Reading an antibody interface with a glycoside hydrolase

A tyrosine sits in a loop among the helices of this site, offering a ring to pack against and a hydroxyl for hydrogen bonding. It belongs to our target, a bacterial glycoside hydrolase family protein, and the binder is an antibody Fv. Every structure and binding change here is a model's prediction, not an observation.

Target: MLSKKLVRYANSAVSCIYVPISAKMLASFIDFNYNVGEYRFCHSSTVELLNKREYEAACEGMRKYTLSG

Starting Fv: VH: EVHLQQSGPELVKPGASVKMSCKTSGYTFTRHFMHWMKQSHGKSLEWIGGINPSSGYTTYNQKFKVRATLTVGRSSSTAYMDLRSLTSEDSAVYYCVRADGYDPRRFIVWGAGTTVTVSS VL: DIVLTQSPGSLTVSLGQRATISCRASESVVRVFIDFMHWYQQKPGQSPKLLIYRASNLAFGIPARFNGSGSGTDFALTINPVEADDVATYFCQQTGTMQRTFGGGTKLEIK

Backbone model:
Amino acid sequence: MLSKKLVRYANSAVSCIYVPISAKMLASFIDFNYNVGEYRFCHSSTVELLNKREYEAACEGMRKYTLSG
Amino acid sequence: EVHLQQSGPELVKPGASVKMSCKTSGYTFTRHFMHWMKQSHGKSLEWIGGINPSSGYTTYNQKFKVRATLTVGRSSSTAYMDLRSLTSEDSAVYYCVRADGYDPRRFIVWGAGTTVTVSS
Amino acid sequence: DIVLTQSPGSLTVSLGQRATISCRASESVVRVFIDFMHWYQQKPGQSPKLLIYRASNLAFGIPARFNGSGSGTDFALTINPVEADDVATYFCQQTGTMQRTFGGGTKLEIK
Repeated sequence: MLSKKLVRYANSAVSCIYVPISAKMLASFIDFNYNVGEYRFCHSSTVELLNKREYEAACEGMRKYTLSG
Repeated sequence: EVHLQQSGPELVKPGASVKMSCKTSGYTFTRHFMHWMKQSHGKSLEWIGGINPSSGYTTYNQKFKVRATLTVGRSSSTAYMDLRSLTSEDSAVYYCVRADGYDPRRFIVWGAGTTVTVSS
Repeated sequence: DIVLTQSPGSLTVSLGQRATISCRASESVVRVFIDFMHWYQQKPGQSPKLLIYRASNLAFGIPARFNGSGSGTDFALTINPVEADDVATYFCQQTGTMQRTFGGGTKLEIK
């Protein structure tokens, strides 16, 4: 069951993703959204890569962003 | 106060190009996607495309992809749309629309529109 | 592209009555758990104004007499009670795909 906070960040993450995504990958991007915040998530190069269907590059960018952030 | 100031009306001949502008104020230009919409007189709306002003990344409606180019001038906080090879079917009002920062699928702030008339 | 079919094309109601406008999508606009259907009002000479987002959420400053409902492929906008200020054209919009599309519009008039 999703918490109130998890539901918020799931909704905002889905609102920025226009490509097919697995449940496992979506969970990772929801966690990323929670950690960096909705505004930064939606406008990040990581999400831009995801929306180009560059899944590996998007995941790599997510790891870099989280560590540097 | 958020404001989107669109360029004035254009009267052009078939085959010409038009470049219209959307000058923004009252917010941080690079933090919100900008979109463009077309509305033919008395008709529904069509989404043309969107641009991330920070990265320059663009997305286009397949219908307009060949003929439309979205750009930005970051120093002037201005979005541009260049529409090429115009026909009478391109006579319309063109809106720039700023997406919401928290939910970019919401189109809340609209310019007043630029009227383009293509005369035969 | 997802085609949105609005009905009726025009609607005439009395002040104080209920108006219902439907929008049917050619395929589901649900992504994960969200219905990406929105409603706009456009008065003559004005830019469109967002009324309802994600099927049923009122946009900021929109009166509660506007109500959105439905899911999947079938959606409705209900105005109850209709007031003189509601004379406008209403559009549905889906954002479930990159290729955002709009319905053909429904013109609301008061008799």

Numbering runs sequentially along each chain, with no antibody scheme. Each trial modifies the current lead, initially the starting Fv.

What does heavy-chain R105->F in CDR-H3 do? Prediction: it is expected to reduce affinity sharply. The arginine hydrogen-bonds to the backbone of target V14, S15 and I17 and packs against S15 and Y18. Phenylalanine has no side-chain donors, which probably explains why no reliable pose emerges.

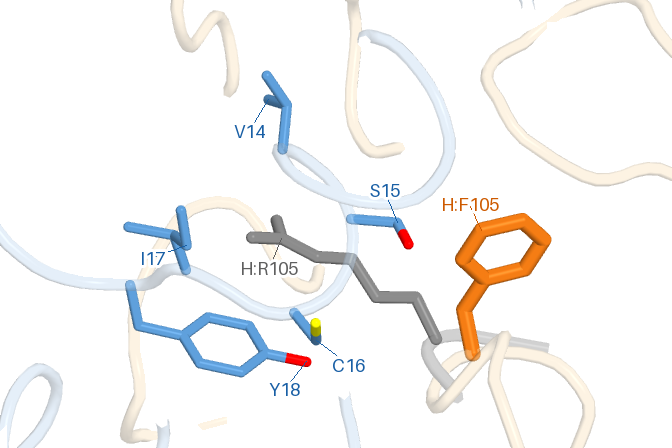
Heavy-chain R105->F near target V14 to Y18, with the old side chain gray, the new one orange and target residues blue. Throughout, dashed lines are the polar contacts of just the one model drawn; the text follows the consensus of the predictions, so the two can differ.

How do heavy-chain F33->Y and Y57->H fare with light-chain F36->L? Prediction: they come out far behind, with no trustworthy pose. The original rings rest on target H43, on E48 and K52, and on V14 and S15, respectively. Three packing surfaces change together, so we cannot single one out.

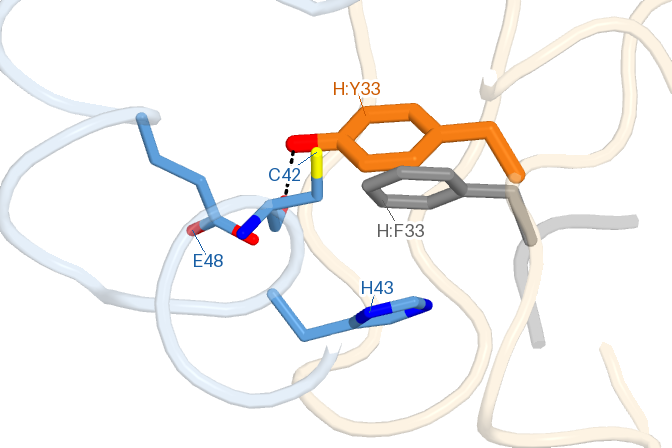
Heavy-chain F33->Y with target C42, H43 and E48.

And heavy-chain F33->L alone, in CDR-H1? Prediction: the calculation strongly disfavors it and cannot place the binder with confidence. Leucine remains hydrophobic, so the inference is that target H43 needs the size or flat face of phenylalanine.

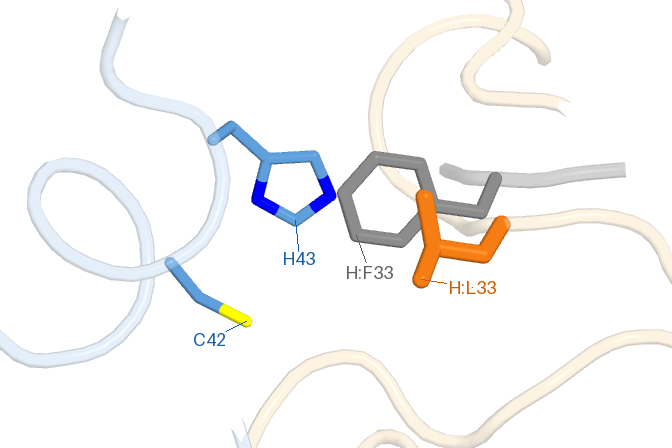
Heavy-chain F33->L with target C42 and H43.

What about heavy-chain R31->W, D103->P and P104->L together? Prediction: a much weaker binder is expected, its pose uncertain. In the lead, R31 engages target Y39 and H43, D103 grazes S15, and P104 lies against S15, C16 and C42. Shifting a proline could reshape CDR-H3, but that cause is not isolated.

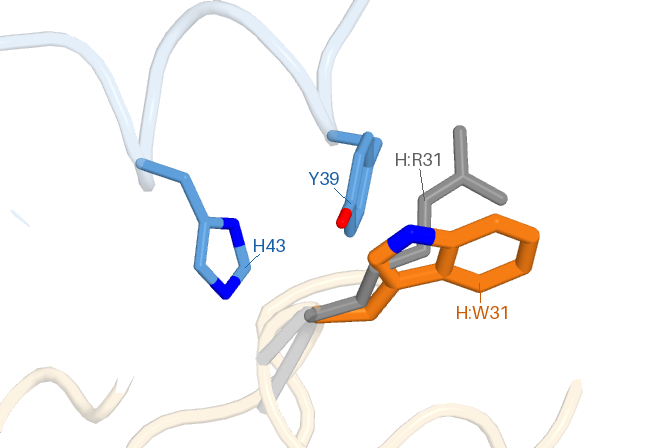
Heavy-chain R31->W with target Y39 and H43.

Does light-chain T97->W in CDR-L3 make a difference? Prediction: expected affinity is essentially unchanged. Threonine only brushes target Y18, while tryptophan packs on P20. Light-chain R31 and M98 also gain hydrogen bonds to the backbone of the target loop. These extra contacts bring no clear benefit, so T97 stays.

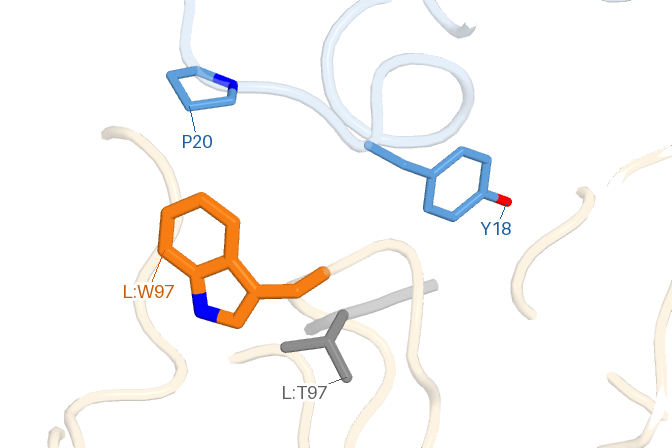
Light-chain T97->W with target Y18 and P20.

What happens with heavy-chain G101->M in CDR-H3? Prediction: the modelled interface improves. Glycine hardly reaches target Y39 and H43, whereas methionine lays a flexible, nonpolar side chain on Y39. That packing seems to outweigh heavy-chain Y102 losing its contact with target E38. This becomes the current lead.

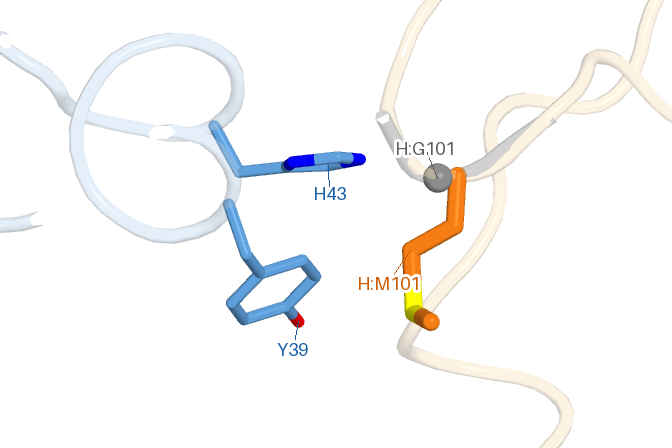
Heavy-chain G101->M with target Y39 and H43.

Now consider heavy-chain D103->E with light-chain V32->R and F33->L: what follows? Prediction: the modelled interface deteriorates badly, leaving no dependable pose. D103 skims target S15. In CDR-L1, V32 packs against target V14 and L26, and F33 against A10, N11 and V14. Bringing a charge to this largely nonpolar patch while removing a ring is a plausible cause.

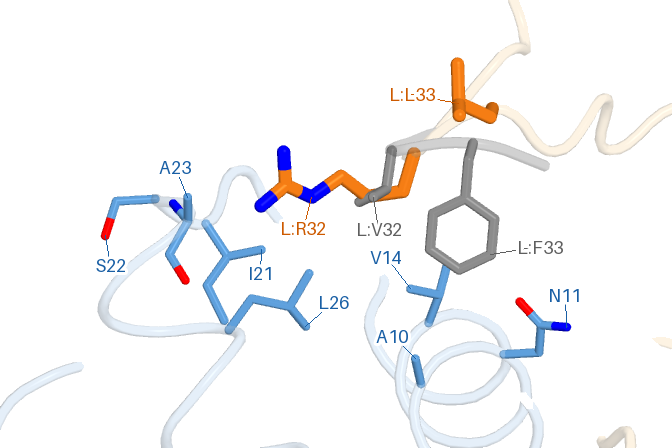
Light-chain V32->R and F33->L with target A10, N11, V14 and L26.

How does light-chain R31->Y in CDR-L1 compare? Prediction: it comes out about level. Arginine has only a glancing contact with target V14. Tyrosine spreads across V14, I17, Y18 and V19 and hydrogen-bonds to the V19 backbone. The contacts do not explain the lack of a gain, and the replacement is not kept.

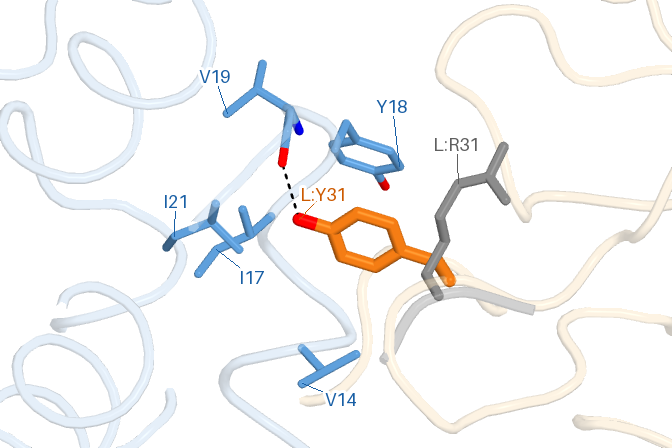
Light-chain R31->Y with target V14, I17, Y18 and V19.

What of heavy-chain R31->S and N52->L with light-chain V32->A? Prediction: affinity is expected to fall steeply, and the pose is unresolved. Leucine cannot repeat the hydrogen bond from N52 to target E48. Serine offers target Y39 less surface, as alanine does V14 and L26. Any of these losses could contribute.

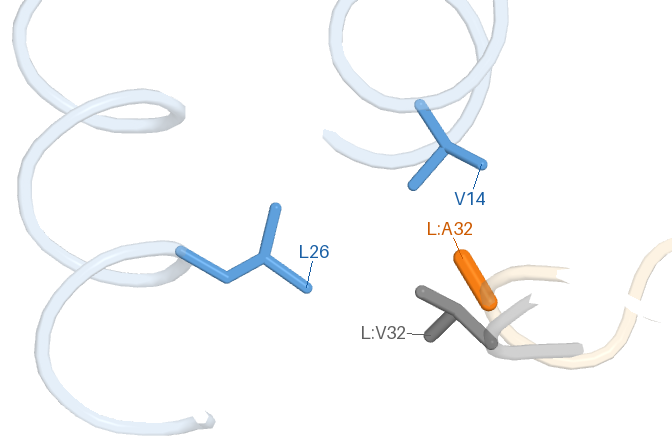
Light-chain V32->A, laid onto the lead's pose, with target V14 and L26.

Where do heavy-chain T30->L, N52->T and R105->M, plus light-chain I34->S, leave us? Prediction: far behind, without a credible pose. T30 has little contact with target Y39, but the other replacements alter the bond to E48, the bonds to the loop backbone, and packing on N11 and V14. Methionine, like phenylalanine, lacks arginine's donors, making position 105 a reasonable suspect.

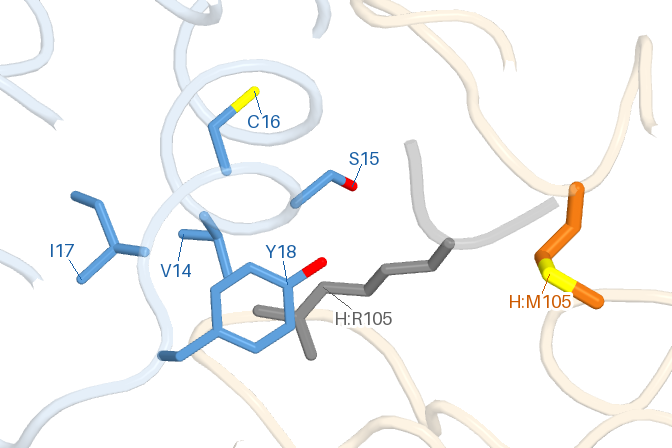
Heavy-chain R105->M, laid onto the lead's pose, with target V14 to Y18.

How does the model judge heavy-chain R31->D with light-chain T97->N and M98->L? Prediction: the set is heavily disfavored. Aspartate keeps the packing on target Y39 and the backbone bond to H43, and adds a hydrogen bond to Y39. Leucine still packs on target Y18, and asparagine gives up only a faint touch there. The contacts leave so large a drop unexplained.

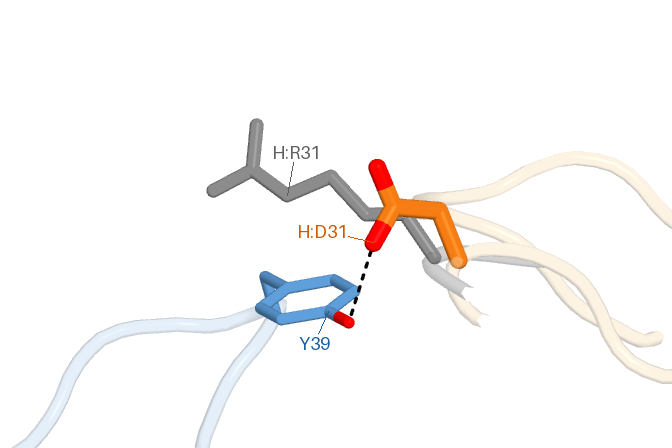
Heavy-chain R31->D with target Y39.

What if the heavy chain takes T30->Y, R31->K, Y57->V and D103->L? Prediction: the variant is expected to be a far weaker binder, with no settled pose. Two replacements alter the surface facing target Y39, valine removes the ring lying on E48 and K52, and leucine puts a nonpolar group beside S15. Their effects cannot be separated.

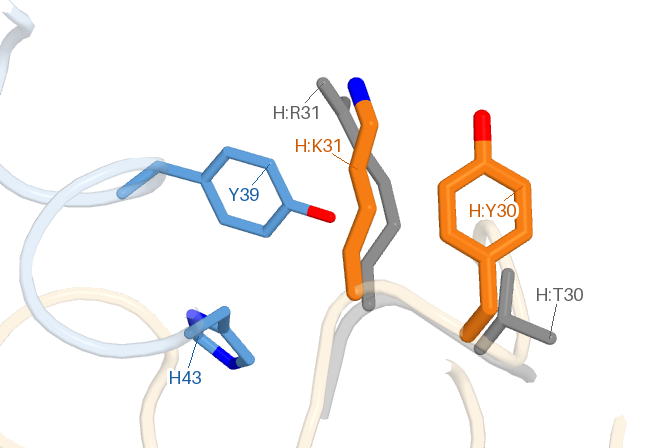
Heavy-chain R31->K and T30->Y with target Y39 and H43.

What comes of heavy-chain R31->S and Y57->F with light-chain F33->L and M98->A? Prediction: a large reduction in affinity is expected. Phenylalanine preserves packing on target E48 and K52, but serine scarcely reaches Y39, alanine scarcely reaches Y18, and leucine makes no lasting contact. Light-chain V32 also leaves target L26, and light-chain I34 leaves V14. Widespread loss of packing is the likely reason.

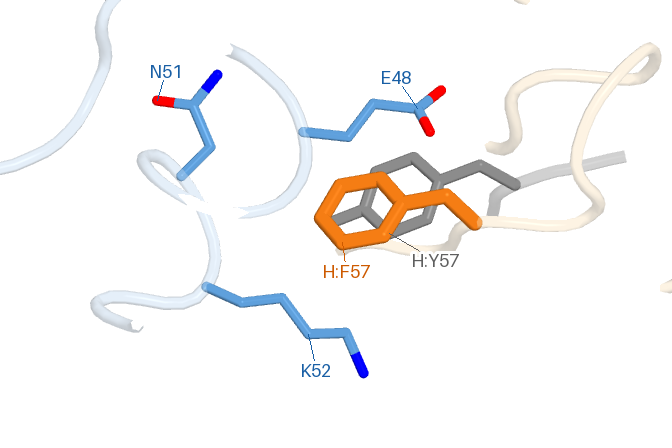
Heavy-chain Y57->F with target E48, N51 and K52.

Suppose heavy-chain M101->G joins light-chain R31->Y, F33->Y and I34->L: what then? Prediction: the combination is expected to enhance affinity. Y31 again covers the target loop. Y33 retains the packing on target A10, N11 and V14 and adds hydrogen bonds to the A10 and N11 backbone and the N11 side chain. L34 packs where isoleucine did. Glycine surrenders the packing on target Y39, and light-chain V32 loses L26.

Since Y31 alone changed little, the new hydroxyl at 33 is an appealing explanation, though unproven. All four replacements enter the current lead.

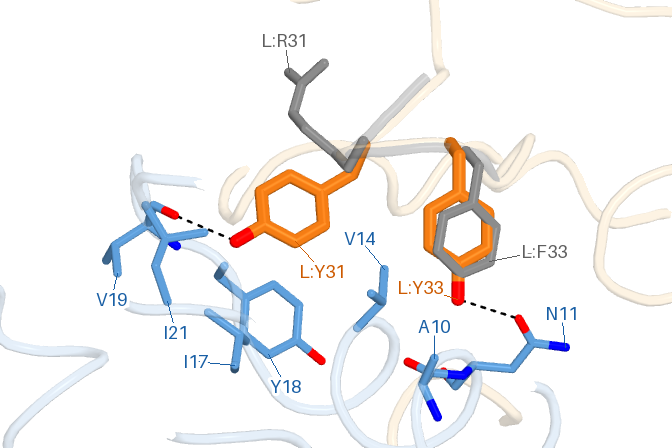
Light-chain F33->Y and R31->Y with target A10, N11, V14 and I17 to V19.

What is the effect of light-chain L34->Q? Prediction: it comes out behind. Glutamine hydrogen-bonds to target N11 and still packs there, but loses V14. Although light-chain V32 regains target L26, nonpolar cover on V14 appears to be worth more than the new bond.

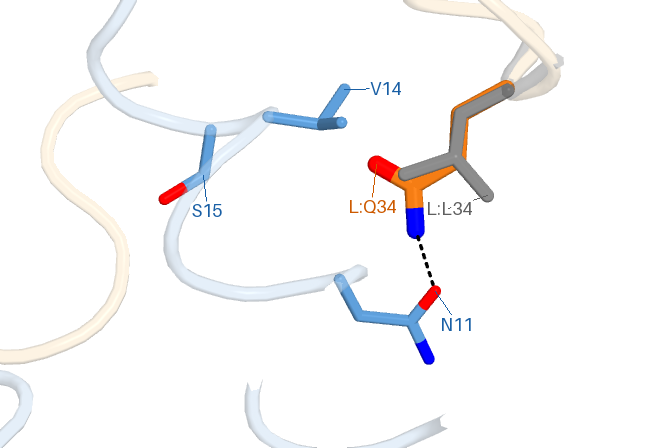
Light-chain L34->Q with target N11, V14 and S15.

How does heavy-chain P104->L behave by itself? Prediction: the calculation has no real preference. Leucine packs on target C16 and C42 as proline does, and its backbone adds a hydrogen bond to Y18. Either nonpolar residue seems to suit this spot, at least in this lead, and proline remains.

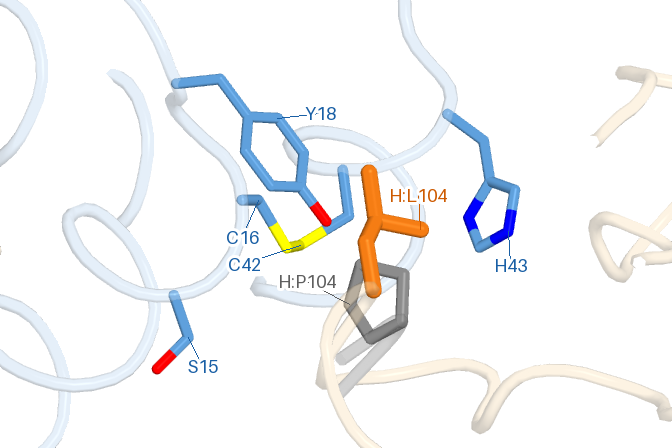
Heavy-chain P104->L with target S15, C16, Y18, C42 and H43.

What do heavy-chain Y102->K and I108->D do alongside light-chain V30->K? Prediction: a stronger binder is expected. Tyrosine packs on target Y39. Lysine packs on both Y39 and E38 and forms a salt bridge with E38, despite the like charge of target R8 nearby. Heavy-chain F33 gains packing on target C42, while heavy-chain N52 and D103 gain hydrogen bonds to the H43 backbone and S15, respectively.

Neither of the other replaced positions has steady target contact before or after. The salt bridge is thus the most direct explanation, though indirect effects are possible. All three are carried forward.

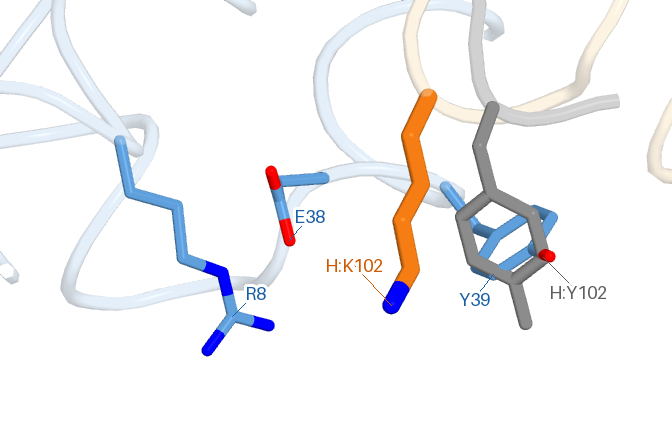
Heavy-chain Y102->K with target R8, E38 and Y39.

And heavy-chain R31->D and K102->Y with light-chain Y33->F and L34->T? Prediction: the modelled interface deteriorates markedly. D31 again adds a hydrogen bond to target Y39, but the E38 salt bridge and the bonds to A10 and N11 disappear. T34 barely reaches target V14, and heavy-chain F33 loses C42. These losses probably add up.

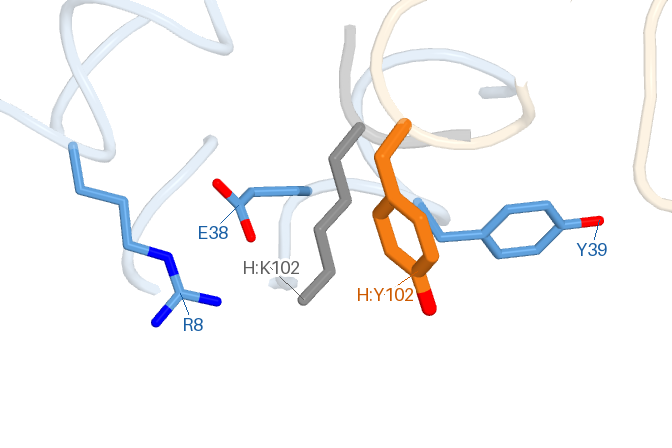
Heavy-chain K102->Y with target R8, E38 and Y39.

The best design overall carries heavy-chain Y102->K and I108->D and light-chain V30->K, R31->Y, F33->Y and I34->L, with heavy-chain 101 back to glycine. It is predicted to bind far more strongly than the starting Fv, with a confidently modelled interface.

Final Fv: VH: EVHLQQSGPELVKPGASVKMSCKTSGYTFTRHFMHWMKQSHGKSLEWIGGINPSSGYTTYNQKFKVRATLTVGRSSSTAYMDLRSLTSEDSAVYYCVRADGKDPRRFDVWGAGTTVTVSS VL: DIVLTQSPGSLTVSLGQRATISCRASESVKYVYLDFMHWYQQKPGQSPKLLIYRASNLAFGIPARFNGSGSGTDFALTINPVEADDVATYFCQQTGTMQRTFGGGTKLEIK

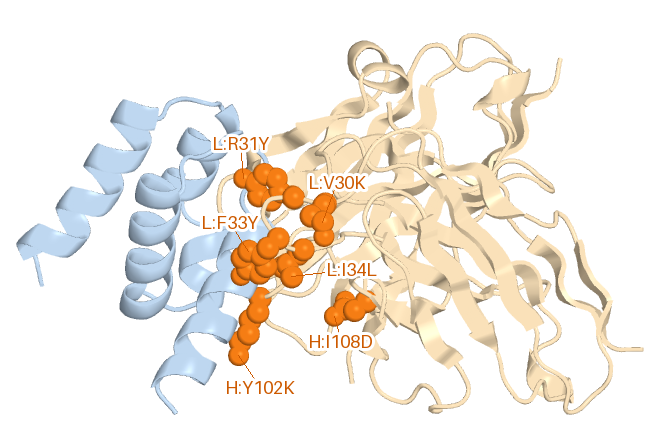
The final complex, with the target pale blue, the binder pale orange and side chains differing from the start as orange spheres.

So what does this target want? Single replacements show that the predictions favor arginine at heavy-chain 105, bonding to the backbone of target V14, S15 and I17, phenylalanine at heavy-chain 33 against H43, and a nonpolar residue at light-chain 34 on V14. Heavy-chain 104 accepts proline or leucine.

With less certainty, because they arrive in groups, the predictions favor lysine at heavy-chain 102 beside target E38 and tyrosine at light-chain 33 beside A10 and N11. The best design also keeps heavy-chain R31 on target Y39, heavy-chain N52, S55 and Y57 around E48, and light-chain Y31, M98 and R100 around Y18.

The calculations argue against removing the donors at heavy-chain 105, shrinking the ring at heavy-chain 33, or trading cover on target V14 for a polar contact. Added contacts alone are no promise of higher predicted affinity.